# Minibinder substitutions against a Dabb family protein

The target was a Dabb family protein from Planctomycetota.

Target sequence: MKPRRSVFLIAVSASALAGCVSTGSPRPVAAISHVVFVSLADPARADALLSDADASLASIPGVAAYAAGPHIDTGRPTVLQDYDIGMVIGFDSEADYAAYVAHPDHVAFVARWKPHLTALRVYDIHDPE

Starting binder: MDLKLTKEEKEAIEGMSPVFIAAHAKNFGANARKKAKEDEPIPLEFSDSKGKMFFVYVSPEDREAMLKLLEEVLERKKKQ

Structure prediction before any mutation:
């Protein structure tokens, strides 16, 4: 049935998390959000890039938030559609971000995919506290 | 050991902030120790102030020199 409920989700983690849901205010994503939009020479590689990123990047120590997926067309004309994969990777400090950048798994991921890219747009967002 | 870095690569390394240089020195050093008996080059990835991305693949005979360079740059930036 409902499945897919946008719910949520909050996903979730351990049973203790039911008591941790904050009411009344949205939770910050992270102190630093590293936002990346990737365009591929061959869009058929998008699923492979996404699977590789999920496996290689999301578990790097210091990653505090991780979201990655393809463009979704919601019908809004002001939304750019010139990328294949978007990613948001959050960190609690500049030191954690720097460690992620220098981490061997990140370096290997970038080395694997850079030859397949036609564009890489990168934005860093500071949301202190 | 003679590192074969282009002028642009050297300038990009020299231009990194202390926190990024420290992360590279730590992670490169740990990776070199983990792969001490392997002949495979160890990659480093970094960017310059214009966003140009560089990959430097460090051969086994150059690992000590690269780590020394990263540490020397870090130390110079700490004293500035």
């Amino acid at each position: 049935m409902k499945p897919r409920r946008s719910v949520f989700l909050i996903a979730v983690s351990a049973s203790a998390l039911a008591g941790c849901v904050s009411t009344g205010s949205p939770r910050p994503v992270a102190a630093i959000s590293h936002v990346v939009f990737v365009s591929l020479a061959d869009p058929a590689r998008a699923d492979a890039l996404l699977s590789d990123a999920d496996a290689s990047l999301a578990s790097i120590p210091g990653v505090a938030a991780y979201a990655a997926g393809p463009h979704i067309d919601t019908g809004r004309p002001t939304v750019l559609q010139d990328y294949d994969i978007g990613m948001v990777i959050g960190f609690d400090s500049e030191a954690d971000y720097a460690a992620y950048v220098a981490h061997p798994d990140h370096v290997a991921f970038v080395a694997r995919w850079k030859p397949h890219l036609t564009a890489l747009r990168v934005y860093d967002i500071h949301d202190p506290e | 050991m003679d590192l074969k870095l282009t002028k642009e690569e050297k300038e990009a390394i020299e231009g990194m902030s202390p926190v990024f240089i420290a992360a590279h020195a730590k992670n490169f050093g740990a990776n070199a120790r983990k792969k001490a008996k392997e002949d495979e080059p160890i990659p480093l990835e970094f960017s310059d102030s214009k966003g140009k991305m560089f990959f430097v693949y460090v051969s086994p005979e150059d690992r000590e020199a690269m780590l020394k360079l990263l540490e020397e740059v870090l130390e110079r930036k700490k004293k500035q």

All structures and binding effects described here were computed, and none was observed in an experiment.

## The binder's second helix and first strand

The first mutant combined V19W, in the binder's second helix, with E45Y, in its first strand. V19 had rested against target E94 and A95, and E45 against target V107. The mutant ranked worse than the starting design, which remained the baseline. It could not be placed reliably on the target, so the idea that the rings were too bulky is only a guess.

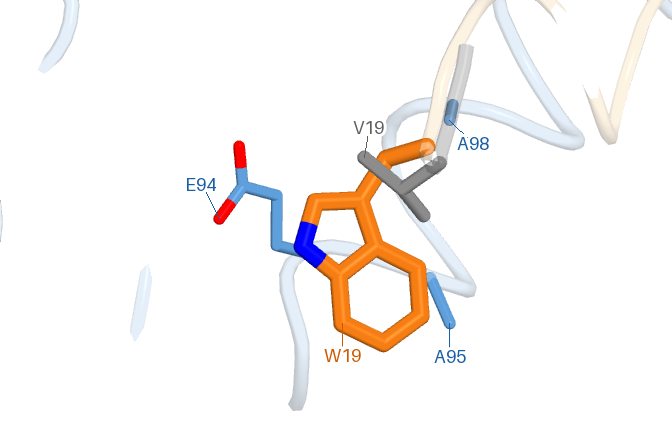
Binder substitution V19W near target E94, A95 and A98, with the old side chain in gray, the new one in orange and target residues in blue. These views use one predicted model apiece and draw its polar contacts as dashes; the discussion ignores those that don't recur across predictions.

Next came N27Y in the helix and P43W in the strand. N27 had hydrogen-bonded to the backbone of target A99 and A102 and touched A102 and P104, while P43 lay on target V107. Predicted binding was essentially unchanged, and neither substitution was kept. Y27 spread over target A99, A102, H103 and P104, and W43 stayed on V107. Binder V19 also reached target A98, and binder M53 reached target L120. The added packing may only have offset the lost hydrogen bonds.

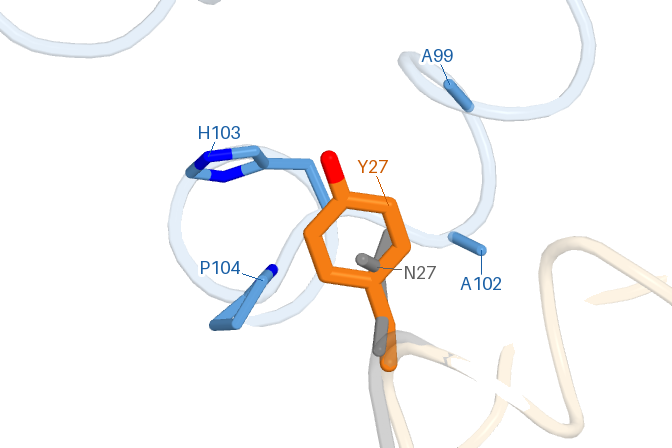
N27Y beside target A99, A102, H103 and P104.

F20L and N27L put leucines at two helix positions, replacing the ring that lay against target Y97, A98 and V101 and the amide that bonded to the target backbone. This was a poorer predicted binder. No dependable pose emerged, and the loss of either interaction could have been responsible.

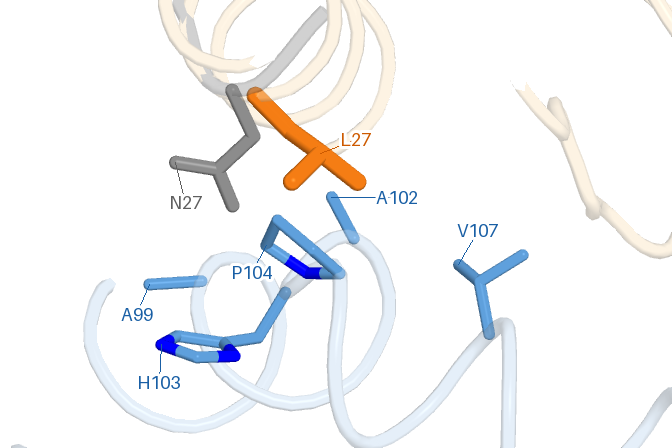
N27L, laid onto the earlier design's pose, near target A99, A102, P104 and V107.

In the strand, P43Y and E45N replaced residues that both touched target V107. The mutant ranked about level with the baseline and was not adopted. Both new side chains still met V107, binder F20 gained target E94, and binder M53 traded target K114 for L120. Exchanging one polar side chain for another at position 45 probably offered the valine little.

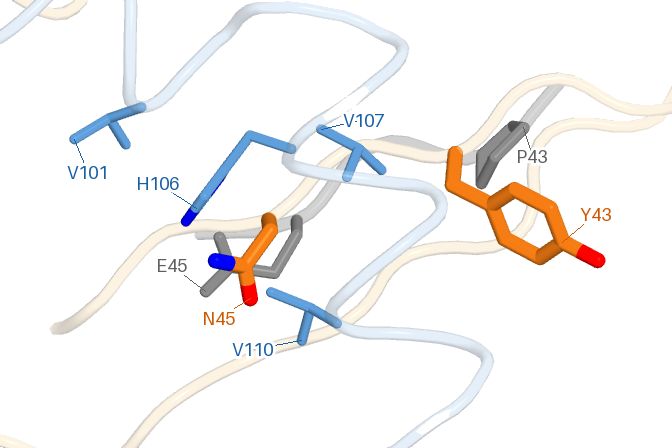
E45N and P43Y with target V101, H106, V107 and V110.

F20H and H24I altered successive turns of the helix, where F20 had covered target Y97, A98 and V101 and H24 had touched target A102. By the model, this mutant was less likely to bind. Its placement was uncertain, though a polar imidazole may have been a poor match for the largely nonpolar patch under position 20.

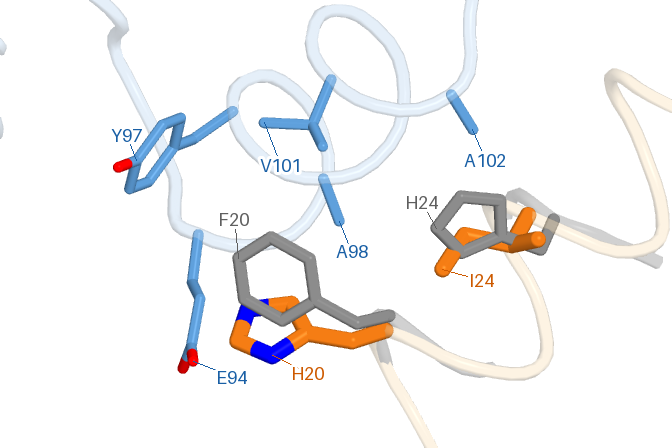
F20H and H24I, laid onto the earlier design's pose, with target Y97, A98, V101 and A102.

F20W enlarged the ring on that same patch, and N27D put a charge where asparagine had bonded to the backbone of target A99 and A102. The pair was expected to hurt. There were no trustworthy contacts to explain why. In general, tryptophan needs more room than phenylalanine, and aspartate cannot donate hydrogen bonds as an amide does.

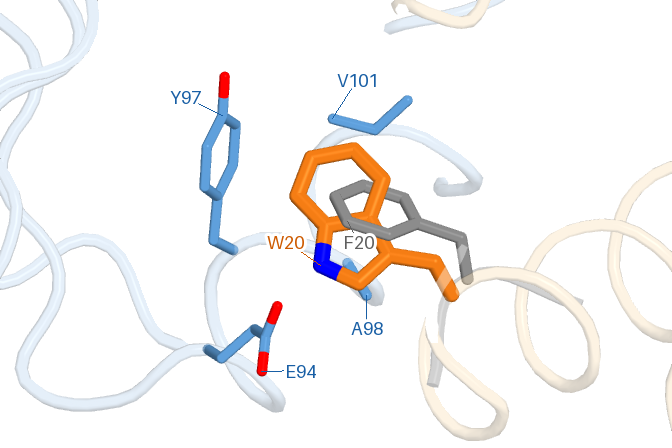
F20W with target E94, Y97, A98 and V101.

## Around target P104 and V107

N31E in the helix was paired with E45L in the strand. N31 had only grazed target P104, and E45 had lain against target V107. Predicted binding was greatly improved, and this mutant became the baseline. E31 now rested on P104, while L45 touched target V110 as well as V107. Leucine plausibly suited these valines better than a carboxylate, which is costly to shield from water, but the share due to each substitution was not isolated.

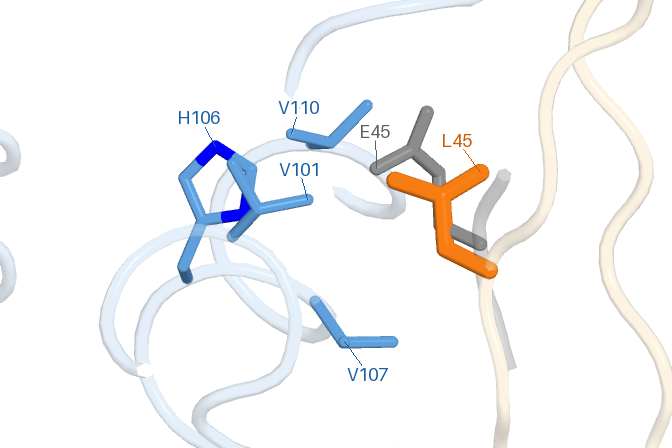
E45L with target V101, H106, V107 and V110.

## The target helix from E94 to A102 and the nearby valines

On the new baseline, F20Y added a hydroxyl to the ring lying on target Y97, A98 and V101, and H24L replaced the histidine on target A102. The mutant ranked worse. Y20 touched A98, V101 and A102 but no longer Y97, L24 kept A102, and binder M53 lost target K114. These shifts, or the loss of the histidine itself, may have carried the cost.

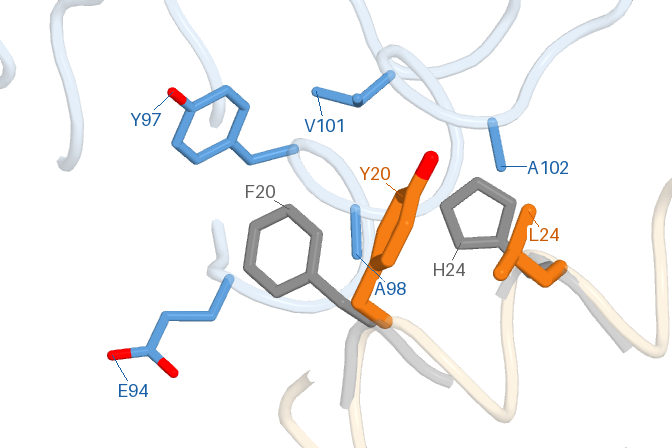
F20Y and H24L with target Y97, A98, V101 and A102.

A23D changed a helix alanine that sat on target A98, and L44Y changed a strand leucine that only brushed target V107. Predicted binding was sharply reduced. The model found no convincing arrangement for the complex. A close fit between alanines would probably leave little room for a charged group, although an effect of Y44 could not be excluded.

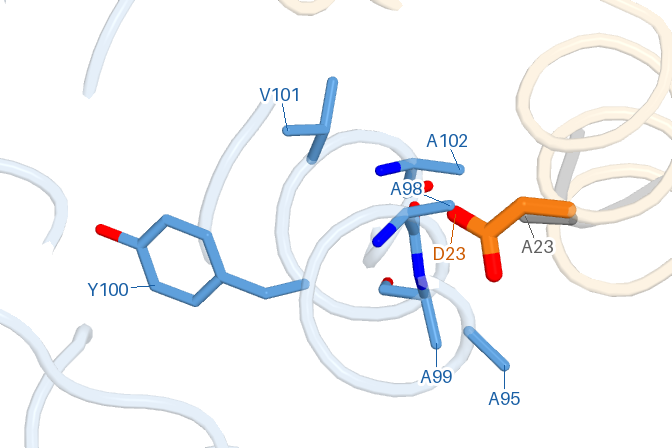
A23D, laid onto the earlier design's pose, near target A95, A98, A99 and A102.

V19H and P43W replaced the valine on target E94 and A95 and the proline on target V107. The result was a far poorer predicted binder. H19 kept the valine's partners, whereas W43 made only glancing contact with V107. Since P43W had appeared earlier in a neutral mutant, suspicion leaned toward H19, but the backgrounds differed and the contacts did not settle it.

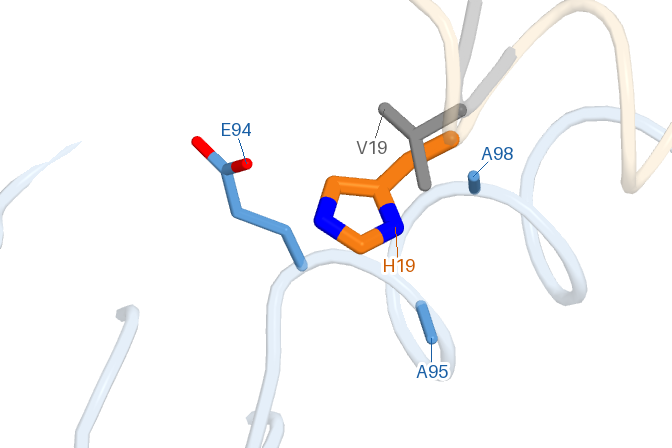
V19H beside target E94, A95 and A98.

V19F and F20V swapped two helix neighbors, the valine on target E94 and A95 and the phenylalanine on target Y97, A98 and V101. The swap ranked far worse. F19 reached nothing new, V20 held only A98, and binder N27 shifted its packing from target A102 to P104. A ring at position 19 apparently could not make up for the coverage lost at 20.

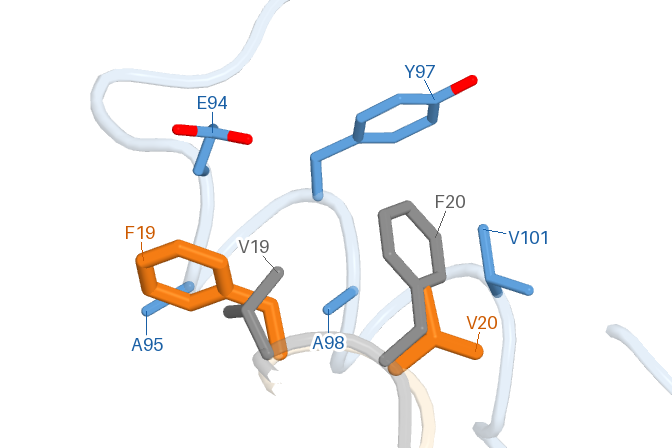
V19F and F20V with target E94, A95, Y97, A98 and V101.

E31M and L45M put methionines in place of the glutamate on target P104 and the leucine on target V107 and V110. This was expected to hurt a great deal. Both methionines kept the same partners, though binder N27 lost its hydrogen bond to the backbone of target A102. The contacts hardly explained so large a drop. The charge of E31 or the compact, branched shape of L45 may have mattered.

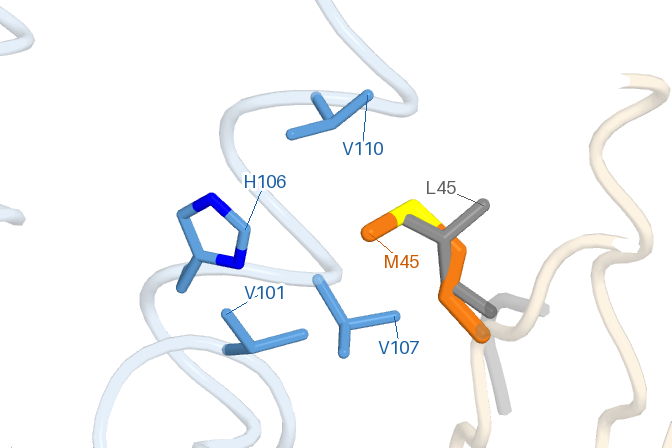
L45M with target V101, H106, V107 and V110.

F20T shrank the side chain on target Y97, A98 and V101, while A23W enlarged the one on A98. The model rated this mutant much less likely to bind. It gave no reliable pose, but lost packing at position 20 and crowding at 23 were both plausible causes.

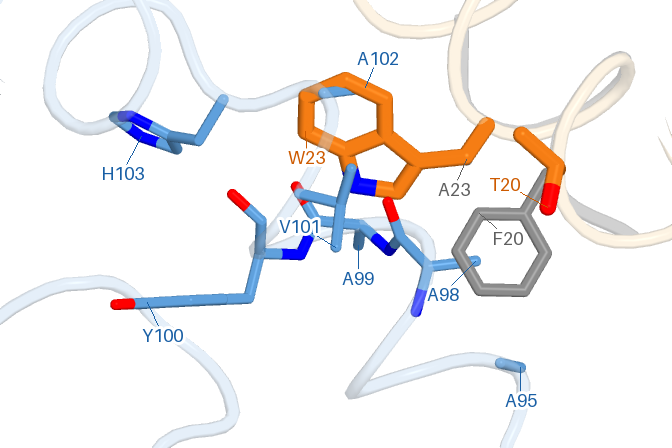
F20T and A23W, laid onto the earlier design's pose, near target A95, A98, V101 and A102.

F20L returned, this time with P43N, replacing the ring on target Y97, A98 and V101 and the proline on target V107. Predicted binding was reduced. L20 retained A98 and V101 but not Y97, and N43 still touched V107. Leucine seemed only a partial stand-in for the ring, although the polar asparagine may also have contributed.

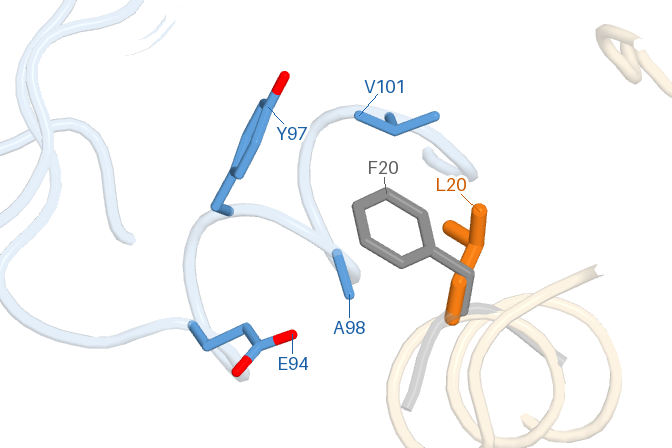
F20L with target E94, Y97, A98 and V101.

V19H was then combined with F20V, again changing the valine on target E94 and A95 and the ring on target Y97, A98 and V101. This mutant ranked far below the baseline. H19 kept its neighbors, but V20 reached only A98. Binder N27 gained contact with target P104 and lost its bond to the backbone of target A99. As in the earlier swap, valine appeared too short to span the patch under position 20.

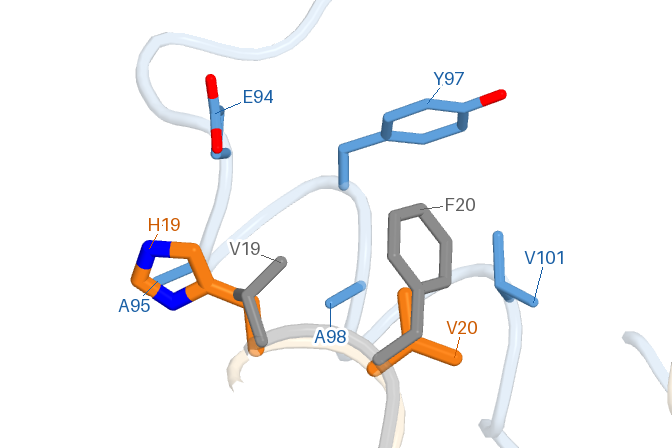
V19H and F20V with target E94, A95, Y97, A98 and V101.

## The helix face and positions outside the interface

N27A removed the amide that bonded to the backbone of target A99 and A102, from a residue that also lay against A102. It came with A32I, at a helix position that had no lasting target contact. The mutant was a better predicted binder and became the baseline. A27 still touched A102, and I32 made no steady contact, so the contacts did not explain the gain. Alanine favors helices more than asparagine does, and isoleucine may have improved the binder's own packing, but neither was tested alone.

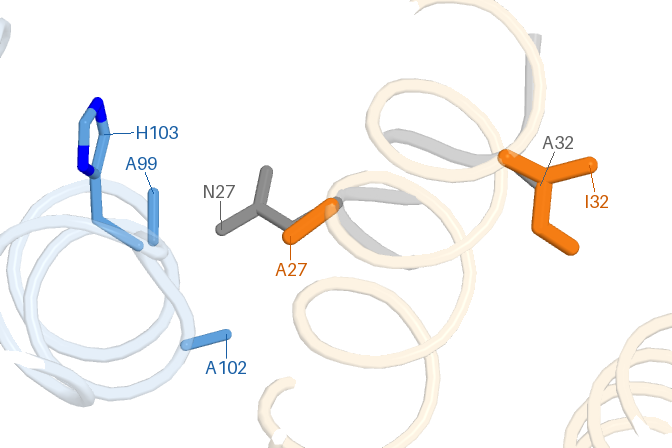
N27A and A32I, shown with target A99, A102 and H103.

D2N changed a loop residue with no persistent target contact, and V19S replaced the valine on target E94 and A95. Together they ranked worse. N2 likewise found no stable partner, and S19 touched E94 but lost A95. The smaller, polar serine probably supplied less packing than valine.

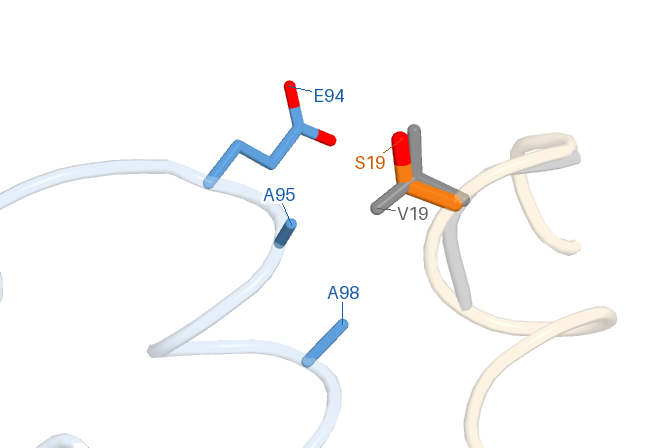
V19S beside target E94, A95 and A98.

F20Y was paired with K52E, in the binder's second strand. In this baseline F20 touched target E94, Y97, A98 and V101, while K52 had no regular target partner. Predicted binding was about the same, and the baseline stood. Y20 hydrogen-bonded to E94 and lay against E94 and A98, giving up Y97 and V101, and E52 remained unengaged. The new bond, absent from the earlier tyrosine mutant, may have compensated for the lost packing.

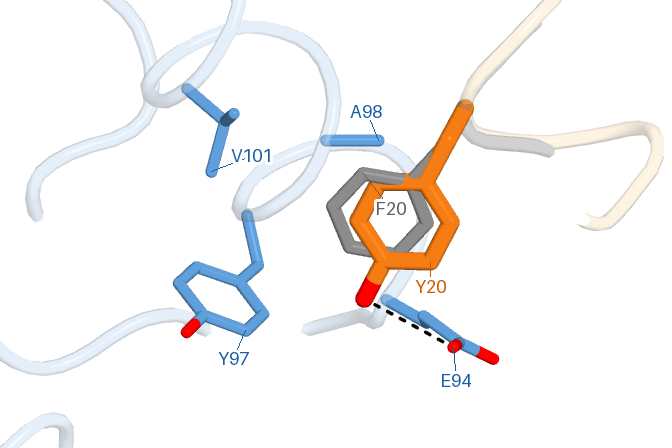
F20Y with target E94, Y97, A98 and V101.

## The whole interface

The best design carried N27A, N31E, A32I and E45L. It ranked far better than the starting binder, and its interface was predicted with confidence.

Final binder: MDLKLTKEEKEAIEGMSPVFIAAHAKAFGAEIRKKAKEDEPIPLLFSDSKGKMFFVYVSPEDREAMLKLLEEVLERKKKQ

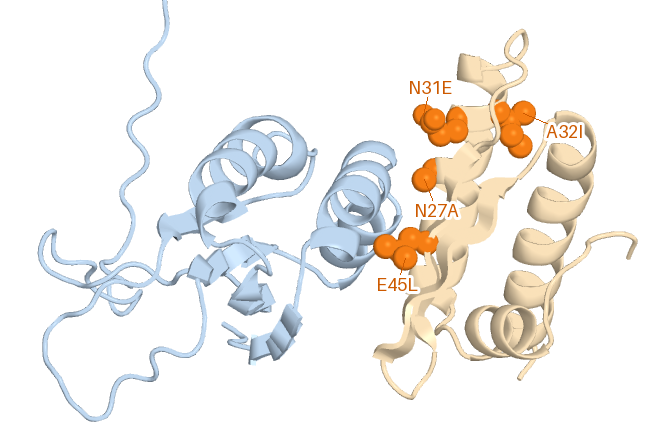
The final complex, with the target in pale blue, the binder in pale orange and side chains that differ from the start as orange spheres.

The predictions favored mostly nonpolar side chains of well-matched size against the target's helices. On the binder's helix, this meant valine at 19 against target E94 and A95, phenylalanine at 20 across target E94, Y97, A98 and V101, and a small alanine at 23 against target A98. Binder H24 and A27 met target A102, and the hydrogen bonds of the original N27 appeared dispensable.

The largest predicted gain came from glutamate at 31, on target P104, together with leucine at 45, on target V107 and V110. The binder's strands completed this hydrophobic patch, with P43 on target V107, M53 on target V110 and K114, and F55 on target V107, V110 and A111. Positions 53 and 55 were never varied.

The predictions disfavored mutants with smaller side chains or tryptophan at 20, where only tyrosine ever held level. They also disfavored rings or serine at 19, charge or bulk at 23, aliphatic replacements at 24, and methionines at 31 and 45 together. Aromatic residues at 43 brought no predicted gain. Because every mutant carried two substitutions, these preferences are firmest where a pattern recurred with different partners, as it did at positions 19 and 20.